# Side-chain preferences of a minibinder against a sugar phosphate nucleotidyl transferase

A single phenylalanine of the target, approached by side chains from every helix of the binder, distinguishes this site on the sugar phosphate nucleotidyl transferase from Thermoproteaceae. The binder is a three-helix miniprotein of 63 residues. All structures and binding outcomes here are computational predictions, not experimental measurements.

Target sequence: MKAFLLAAGLGTRLRPLTFFVPKPLVLVGEATIIDHAIRWLRAQGAEIYVVGFYLQELLREYLREHHPDVVFIPSRKLLGTAGQLYYAKEYLGDEPVLVAPSDVITNLNVGQVLEFHKSSSYKLTIVGQIVETTVRFGVLEVEDNKLKEWKEKPKLVNIVSTGIYVVEGAEVRRLEERYLDFNDFAVSLLPNVAVFLPNAVFYDVGTLDDLKVVSQSYLNKLGH

Starting binder sequence: SKREKIKETVKKLLLFIFELDGAPLPDLEEMKEKAESLNLEEKFEFVKEYIKALFEAIEERRQ

Modelled complex:
Amino acid sequence: MKAFLLAAGLGTRLRPLTFFVPKPLVLVGEATIIDHAIRWLRAQGAEIYVVGFYLQELLREYLREHHPDVVFIPSRKLLGTAGQLYYAKEYLGDEPVLVAPSDVITNLNVGQVLEFHKSSSYKLTIVGQIVETTVRFGVLEVEDNKLKEWKEKPKLVNIVSTGIYVVEGAEVRRLEERYLDFNDFAVSLLPNVAVFLPNAVFYDVGTLDDLKVVSQSYLNKLGH
Amino acid sequence: SKREKIKETVKKLLLFIFELDGAPLPDLEEMKEKAESLNLEEKFEFVKEYIKALFEAIEERRQ
Repeated sequence: MKAFLLAAGLGTRLRPLTFFVPKPLVLVGEATIIDHAIRWLRAQGAEIYVVGFYLQELLREYLREHHPDVVFIPSRKLLGTAGQLYYAKEYLGDEPVLVAPSDVITNLNVGQVLEFHKSSSYKLTIVGQIVETTVRFGVLEVEDNKLKEWKEKPKLVNIVSTGIYVVEGAEVRRLEERYLDFNDFAVSLLPNVAVFLPNAVFYDVGTLDDLKVVSQSYLNKLGH
Repeated sequence: SKREKIKETVKKLLLFIFELDGAPLPDLEEMKEKAESLNLEEKFEFVKEYIKALFEAIEERRQ
């Protein structure tokens, strides 16, 4: 199966480091972020493509040296999380493809997501995750200035997108060279969009604080 | 030399990221200007030095 790692972002939340280093080359533990994603996909037999943009010459050369099996796709513009795949068109057939952010660390079984997707007629399967959040306040339900209910520090349960998708190649081939985020792309495919809830772990390195937590957890696992 | 300045900038960033020795918050404008002053080959050298410095820190902590 073809897998496309989205590596075009500016990594603004990891500044000042990302002034010098594209986010996919930021180190988490003993490896770069992109190394973790590539290893995850290679272990599952994926044919791996990386779509770059920001500092992409650095990313391209790194991949050339450390992951010569990976196909690098340069971009000319930032087109958003879906639109960026416009530059990948020459590598697309009709088969479903995996799309993932280059900055997620996971043990997701891609074969399970693909099996789920193929068992139906959906055009897009979103890999979701159940997230619980405690509201730190009393939540009031009010009707006509009257209190109807008081929920003290309630737990909100939501299904959130992991940024990992299985999508029909035909739908990706129809993308145009214009800005499109994946949320708008997904909505445009309704009702042919499914959500798959795996039993997997996901880490997202979006800020310097996230980087410290993941790096410290990794170092602790190694006895540091 | 430029190589020595790259090594120093890398060390400053790593101390900040891992909160080693109470490192001060780097000046974002100063760092942006330093990054923009690097040509492509110097940017490659920065990435190489960044990776090297982290592995050395990992080895030192394994003692």

The phenylalanine is target Phe20, part of a hydrophobic patch with Pro16, Leu17 and Phe19. The site also takes in the target loop from Val26 to Ala31, the helix bearing Leu58, and the C-terminal helical region from Leu208 onward. Each mutant is made from and compared with the reference, the highest-ranked design up to that point.

## The Phe20 patch and the adjoining loop

Mutant 1 changes Leu28 to Glu in binder helix 2 and ranks level with the starting design, which remains the reference. The leucine rests against target Pro16, whereas the glutamate lies against target Phe19. Elsewhere, binder Glu19 comes near the like-charged target Asp209. Neither difference carries an evident net cost.

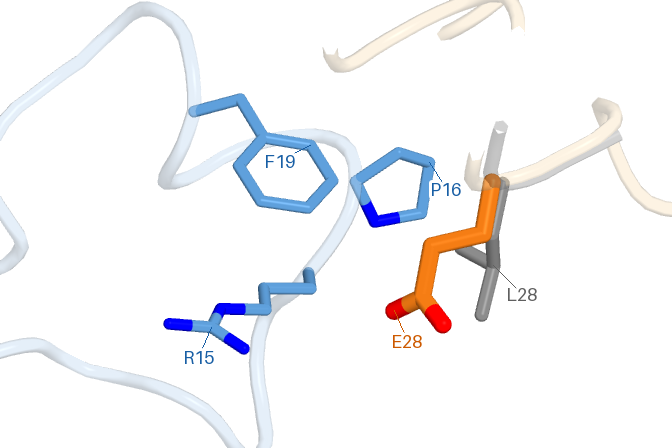
Leu28 to Glu, with the old side chain in gray, the new one in orange, and target Arg15, Pro16 and Phe19 in blue. Dashes in these pictures mark polar contacts in a single prediction; only those that persist from model to model count as bonds in the text.

Mutant 2 combines Lys34 to Phe in helix 2 with Arg61 to Ala in helix 3. It ranks higher and becomes the reference. Both side chains at position 34 meet target Phe20, but an aromatic ring plausibly suits that nonpolar partner better. Binder Arg61 has no stable contact, while the alanine grazes target Leu222. The gain cannot be assigned to either replacement alone.

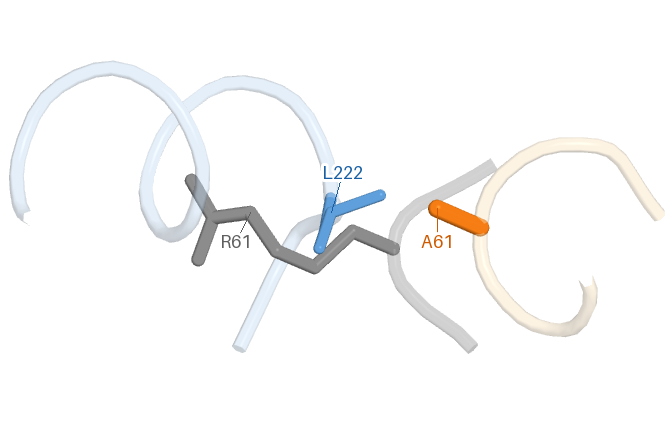
Arg61 to Ala near target Leu222, with the old binder superposed on the new pose.

Mutant 3, with Phe18 to Ile in helix 1 and Tyr50 to Arg in helix 3, ranks far lower and is set aside. In the reference, Phe18 lies against target Ser215 and Leu219. Binder Tyr50 sits among target Leu17, Val21, Val26 and Leu27 and hydrogen-bonds to the Leu27 backbone. A charge probably fits poorly there, but the mutant cannot be placed reliably, so its contacts are unknown and either replacement could be responsible.

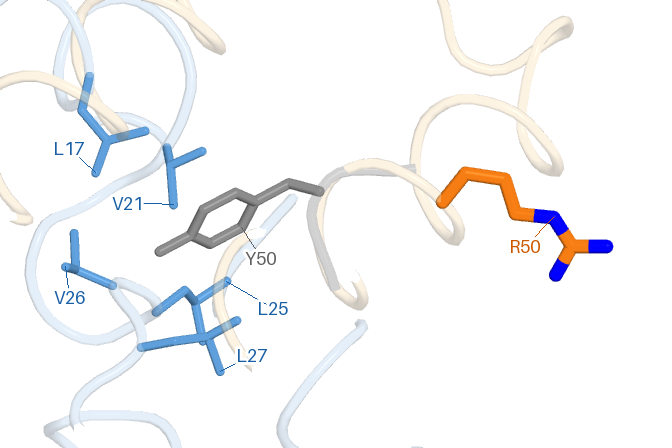
Tyr50 to Arg among target Leu17, Val21, Val26 and Leu27, with the mutant superposed on the earlier pose.

Mutant 4 changes Leu54 to Tyr in helix 3. It is predicted to bind much more tightly and becomes the reference. The leucine contacts only target Leu27, while the tyrosine also reaches target Gly29 and hydrogen-bonds to its backbone. Binder Phe55 gains contact with Leu27, and binder Arg62 loses a salt bridge to target Glu30. Tyrosine seems to suit this loop because its ring covers nonpolar surface while its hydroxyl can pair with the main chain.

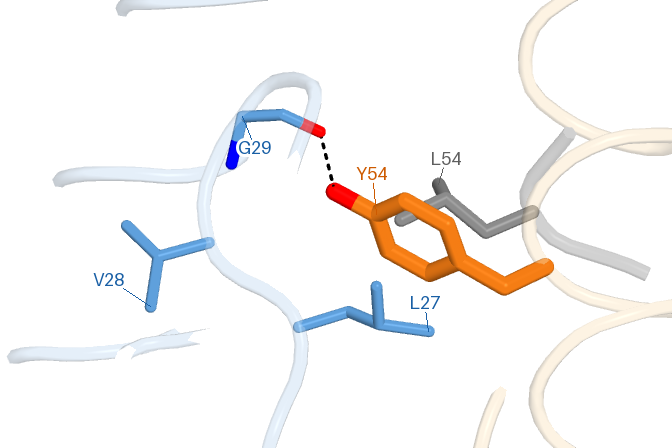
Leu54 to Tyr beside target Leu27, Val28 and Gly29.

## The target's C-terminal helical region

Mutant 5 pairs Glu19 to Gly, in the loop after helix 1, with Ile58 to Val in helix 3. It outperforms the reference in silico, and both replacements are carried forward. The glutamate skims target Lys212 and Gln216, and the glycine only Gln216. The valine keeps the isoleucine's contact with target Tyr218 and adds Leu222, while binder Ala61 loses target His224. A more flexible loop or a better fit of helix 3 could explain the gain, but the two are not separated.

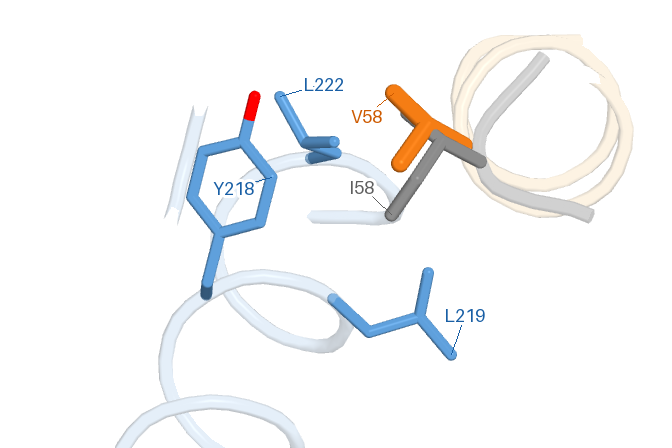
Ile58 to Val near target Tyr218, Leu219 and Leu222.

Mutant 6 carries Ile17 to Leu and Phe18 to Gln in helix 1. It is predicted to bind more weakly and is not kept. Position 17 stays against target Leu211, but the glutamine gives up the phenylalanine's contacts with target Ser215 and Leu219 and only brushes Lys212. Binder Phe16, Val58 and Arg62 also lose contacts in this region. Reduced nonpolar coverage is a plausible cause, though neither replacement is tested alone.

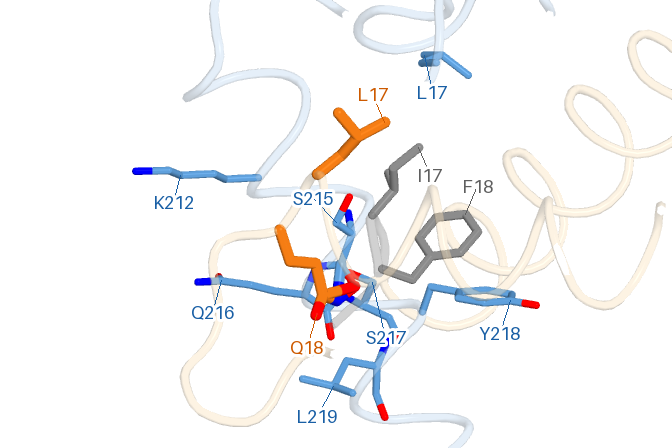
Ile17 to Leu and Phe18 to Gln, with target residues including Lys212, Ser215 and Leu219.

Mutant 7 changes Phe16 to Tyr in helix 1 and Phe34 to Tyr in helix 2. Its rank is essentially unchanged, and the reference stands. The ring at position 16 still meets target Leu208 and Lys212, and the ring at 34 still meets target Phe20. Both sites appear to have room for a hydroxyl.

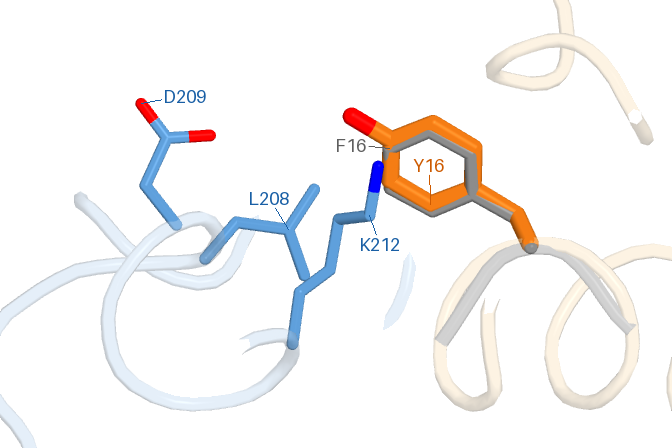
Phe16 to Tyr beside target Leu208, Asp209 and Lys212.

Mutant 8, with Ile17 to Asn in helix 1 and Phe44 to Leu in helix 3, underperforms in silico and is dropped. Like the isoleucine, the asparagine lies against target Leu211, now setting a polar amide beside a hydrocarbon. The leucine retains target Leu58 and Glu61 but lacks the phenylalanine's contact with Glu57. The polarity mismatch, the shorter reach or both may contribute.

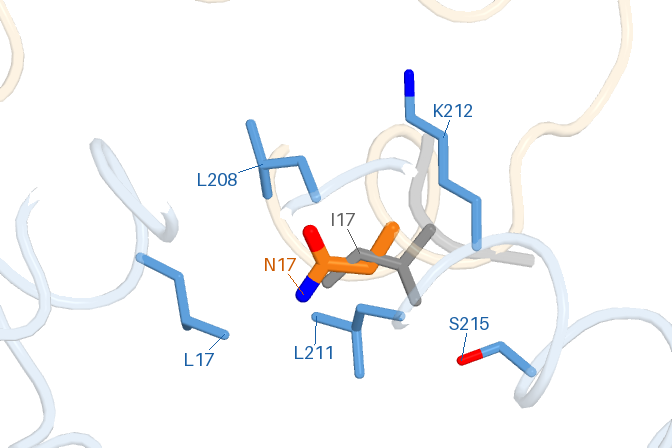
Ile17 to Asn among target Leu17, Leu208, Leu211, Lys212 and Ser215.

## Around Phe20 and the edges of the site

Mutant 9 joins Leu38 to Tyr, in the loop after helix 2, with Lys43 to Gln in helix 3. It ranks far below the reference, which is retained. Before the change, Leu38 contacts target Phe20 and Lys43 lies along target Leu58. The mutant yields no dependable model of the complex, so contacts cannot explain the loss. Crowding of Phe20 by the tyrosine is only a conjecture.

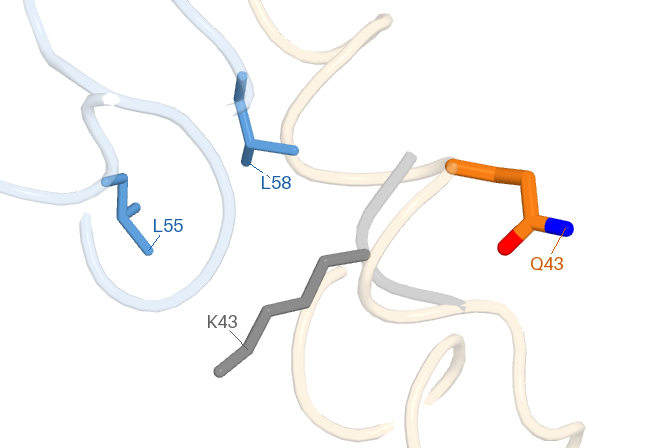
Lys43 to Gln near target Leu55 and Leu58, with the mutant superposed on the earlier pose.

Mutant 10 changes Leu13 to Phe in helix 1 and Val58 to Leu in helix 3. Predicted binding is similar, and neither is adopted. Position 13 keeps target Pro16, Leu17 and Phe20, and position 58 keeps target Tyr218 and Leu222. Binder Leu25 gains target Leu208, while binder Thr9 and Tyr50 lose target Phe20 and Leu17, respectively. The added bulk seems to redistribute packing without improving it.

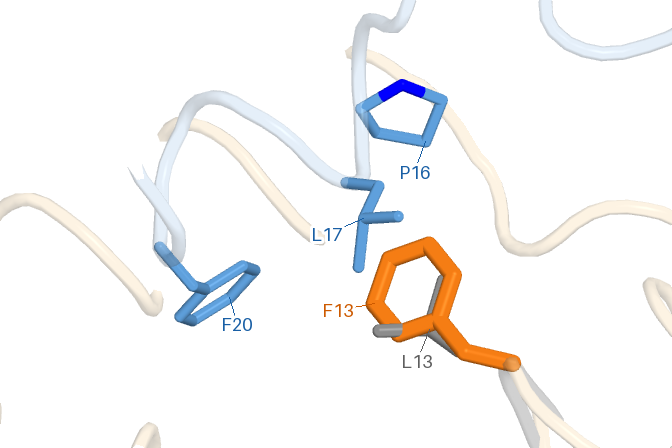
Leu13 to Phe against target Pro16, Leu17 and Phe20.

Mutant 11, with Phe34 to Leu and Ala35 to Ser in helix 2, performs comparably in silico and leaves the reference in place. The leucine takes over the ring's contact with target Phe20, so an aromatic residue appears unnecessary there. Serine, only a little larger than alanine, preserves the contacts with target Phe19 and Phe20.

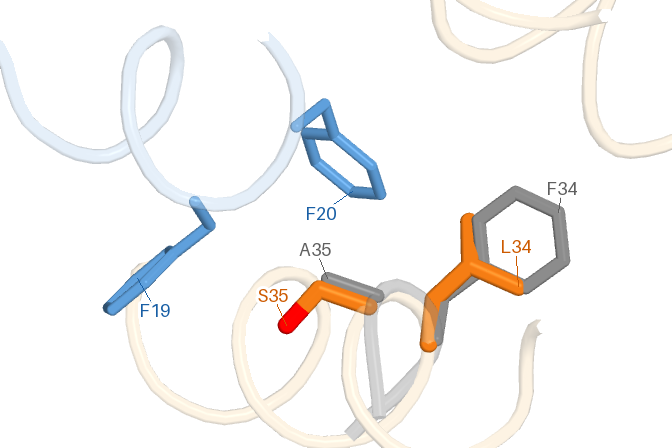
Ala35 to Ser and Phe34 to Leu beside target Phe19 and Phe20.

Mutant 12 carries Lys43 to Ser and Ala61 to Gly, near opposite ends of helix 3. It ranks alongside the reference and is not kept. The serine still contacts target Leu58, suggesting that the lysine's charge is dispensable. Where the alanine rests on target Leu219, the glycine makes only glancing contact with Leu219, Leu222 and Gly223.

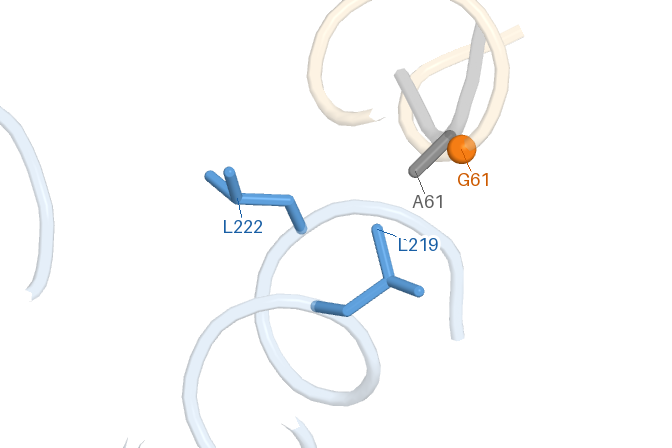
Ala61 to Gly near target Leu219 and Leu222.

## The target surface from Phe19 to Gly29

Mutant 13 combines Phe34 to Leu in helix 2 with Tyr50 to Ser in helix 3. It is predicted to bind much more weakly and is rejected. Position 34 still meets target Phe20, but the serine scarcely reaches target Leu27, forfeiting the tyrosine's backbone hydrogen bond and its contacts with Leu17, Val21 and Val26. Other contacts rearrange, with binder Ile51 losing target Tyr62 and binder Phe55 losing Leu27. Because mutant 11 tolerates Leu34, suspicion falls on Ser50, although it is not tested alone.

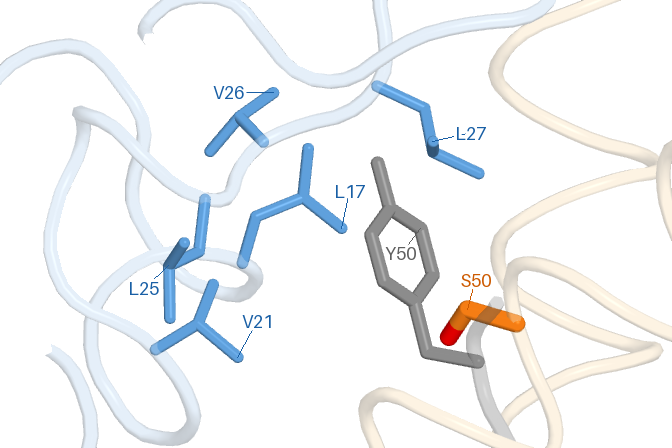
Tyr50 to Ser among target Leu17, Val21, Leu25, Val26 and Leu27.

Mutant 14 changes Phe46 to Tyr and Tyr54 to Ser in helix 3. It underperforms by a wide margin in silico, and the reference holds. Position 46 keeps target Phe20 and Val21. The serine still contacts target Leu27 but loses the hydrogen bond to the Gly29 backbone, while binder Arg62 regains its salt bridge with target Glu30. This mirrors mutant 4, which isolates the benefit of Tyr54, though a cost from Tyr46 cannot be excluded.

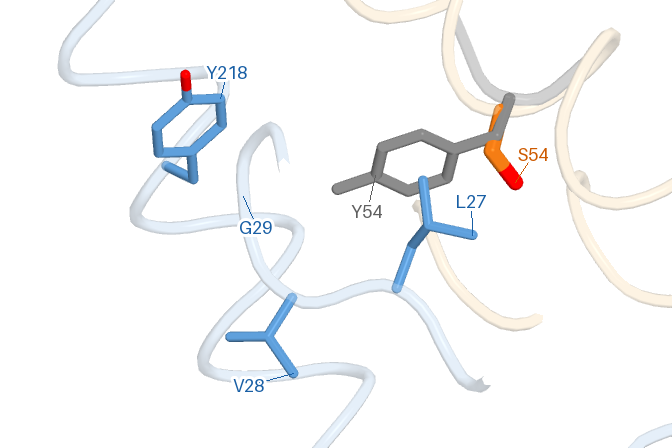
Tyr54 to Ser near target Leu27, Val28, Gly29 and Tyr218.

Mutant 15, with Phe46 to Val and Tyr50 to Val in helix 3, ranks far lower and is discarded. Binder Val46 retains target Phe20 but loses Val21. Binder Val50 only grazes target Leu27, without the tyrosine's other contacts or its hydrogen bond. Farther along the helix, Val58 and Arg62 lose target Tyr218 and Leu222, respectively. Both new residues are nonpolar, so hydrophobicity without reach appears insufficient for this pair of positions.

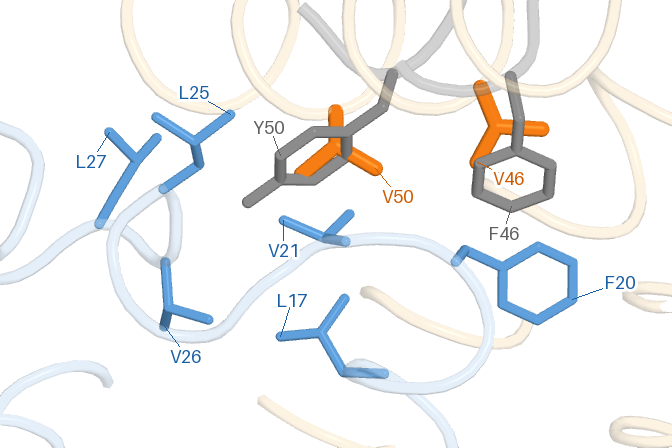
Tyr50 to Val and Phe46 to Val, with target residues including Phe20, Val21 and Leu27.

Mutant 16 changes Ala35 to Val in helix 2. Predicted binding is far weaker, so the alanine stays. Alanine contacts target Phe19 and Phe20, whereas valine keeps only Phe20 and the binder shifts on the target. Binder Thr9, Leu13 and Phe16 lose target Phe20, Pro16 and Leu208, respectively, and new contacts form around the Phe20 patch. Since serine is tolerated here, the likely problem is that a branched side chain is too bulky for so close an approach.

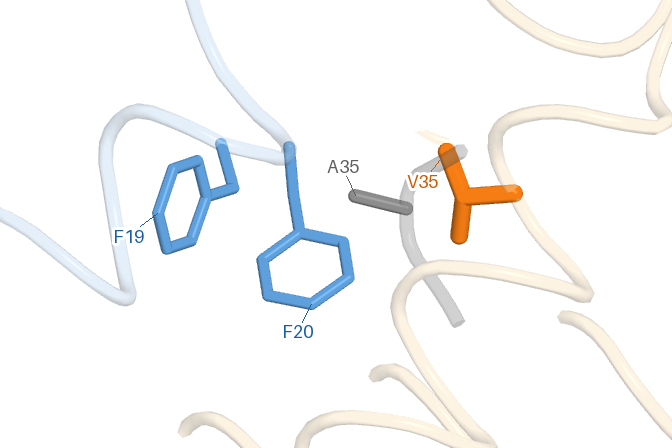
Ala35 to Val against target Phe19 and Phe20.

## The charged rim at target Lys212 and Glu61

Mutant 17 changes Phe16 to Tyr in helix 1 and ranks on a par with the reference, which is kept. The tyrosine preserves the contacts with target Leu208 and Lys212 and adds a hydrogen bond to Lys212. That bond is absent in mutant 7, so it may be marginal, and competition from water could offset it.

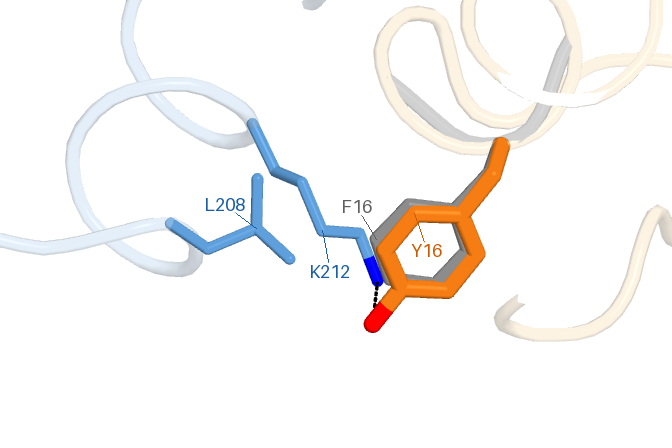
Phe16 to Tyr beside target Leu208 and Lys212.

Mutant 18 pairs Phe16 to Tyr in helix 1 with Phe44 to Lys in helix 3. It is predicted to bind about as tightly as the reference and is not adopted. Position 16 again contacts target Leu208 and Lys212. The lysine loses the phenylalanine's contact with target Glu57, keeps Leu58 and Glu61, and forms a salt bridge with Glu61. The charge pair may simply make up for lost packing.

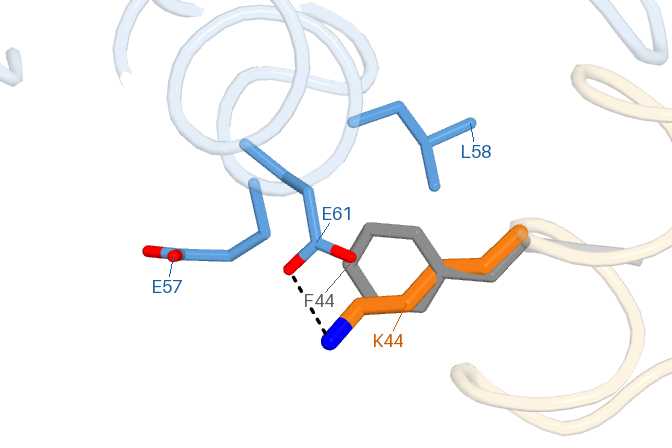
Phe44 to Lys near target Glu57, Leu58 and Glu61.

## The whole interface

The best design overall is mutant 5, which ranks far higher than the start. It carries Glu19 to Gly, Lys34 to Phe, Leu54 to Tyr, Ile58 to Val and Arg61 to Ala, and its interface is modelled with confidence.

Final binder sequence: SKREKIKETVKKLLLFIFGLDGAPLPDLEEMKEFAESLNLEEKFEFVKEYIKAYFEAVEEARQ

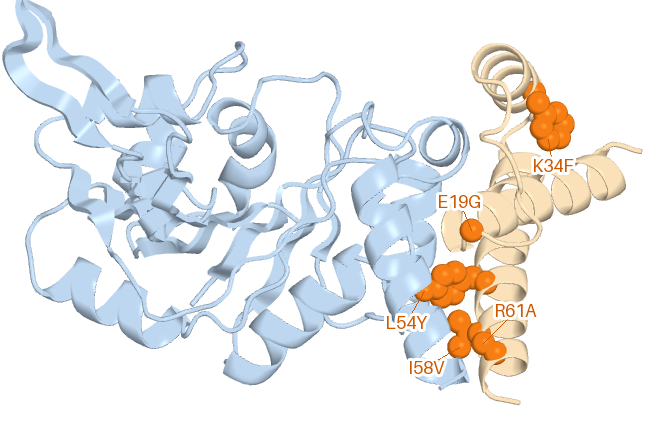
The final complex, with the target in pale blue, the binder in pale orange, and side chains that differ from the start as orange spheres.

The predictions favor tyrosines at binder positions 50 and 54, which cover nonpolar surface and hydrogen-bond to the backbone of target Leu27 and Gly29. Around target Phe20, they favor a small residue at binder position 35, surrounded by sizeable hydrophobic side chains at 13, 34, 38 and 46. Along the target's C-terminal region, they favor nonpolar binder residues: Ile17, Phe18, and valine or leucine at 58. Much of this evidence comes from paired replacements, with the clearest single-residue effects at 35 and 54.

Binder positions 16, 28, 43, 44 and 61 tolerate some variation, and added polar bonds at the rim bring no predicted gain. The changes to avoid are a branched residue at 35 and, judging from the paired mutants, small or charged residues at 50, a short side chain at 54, and polar residues at 17 and 18.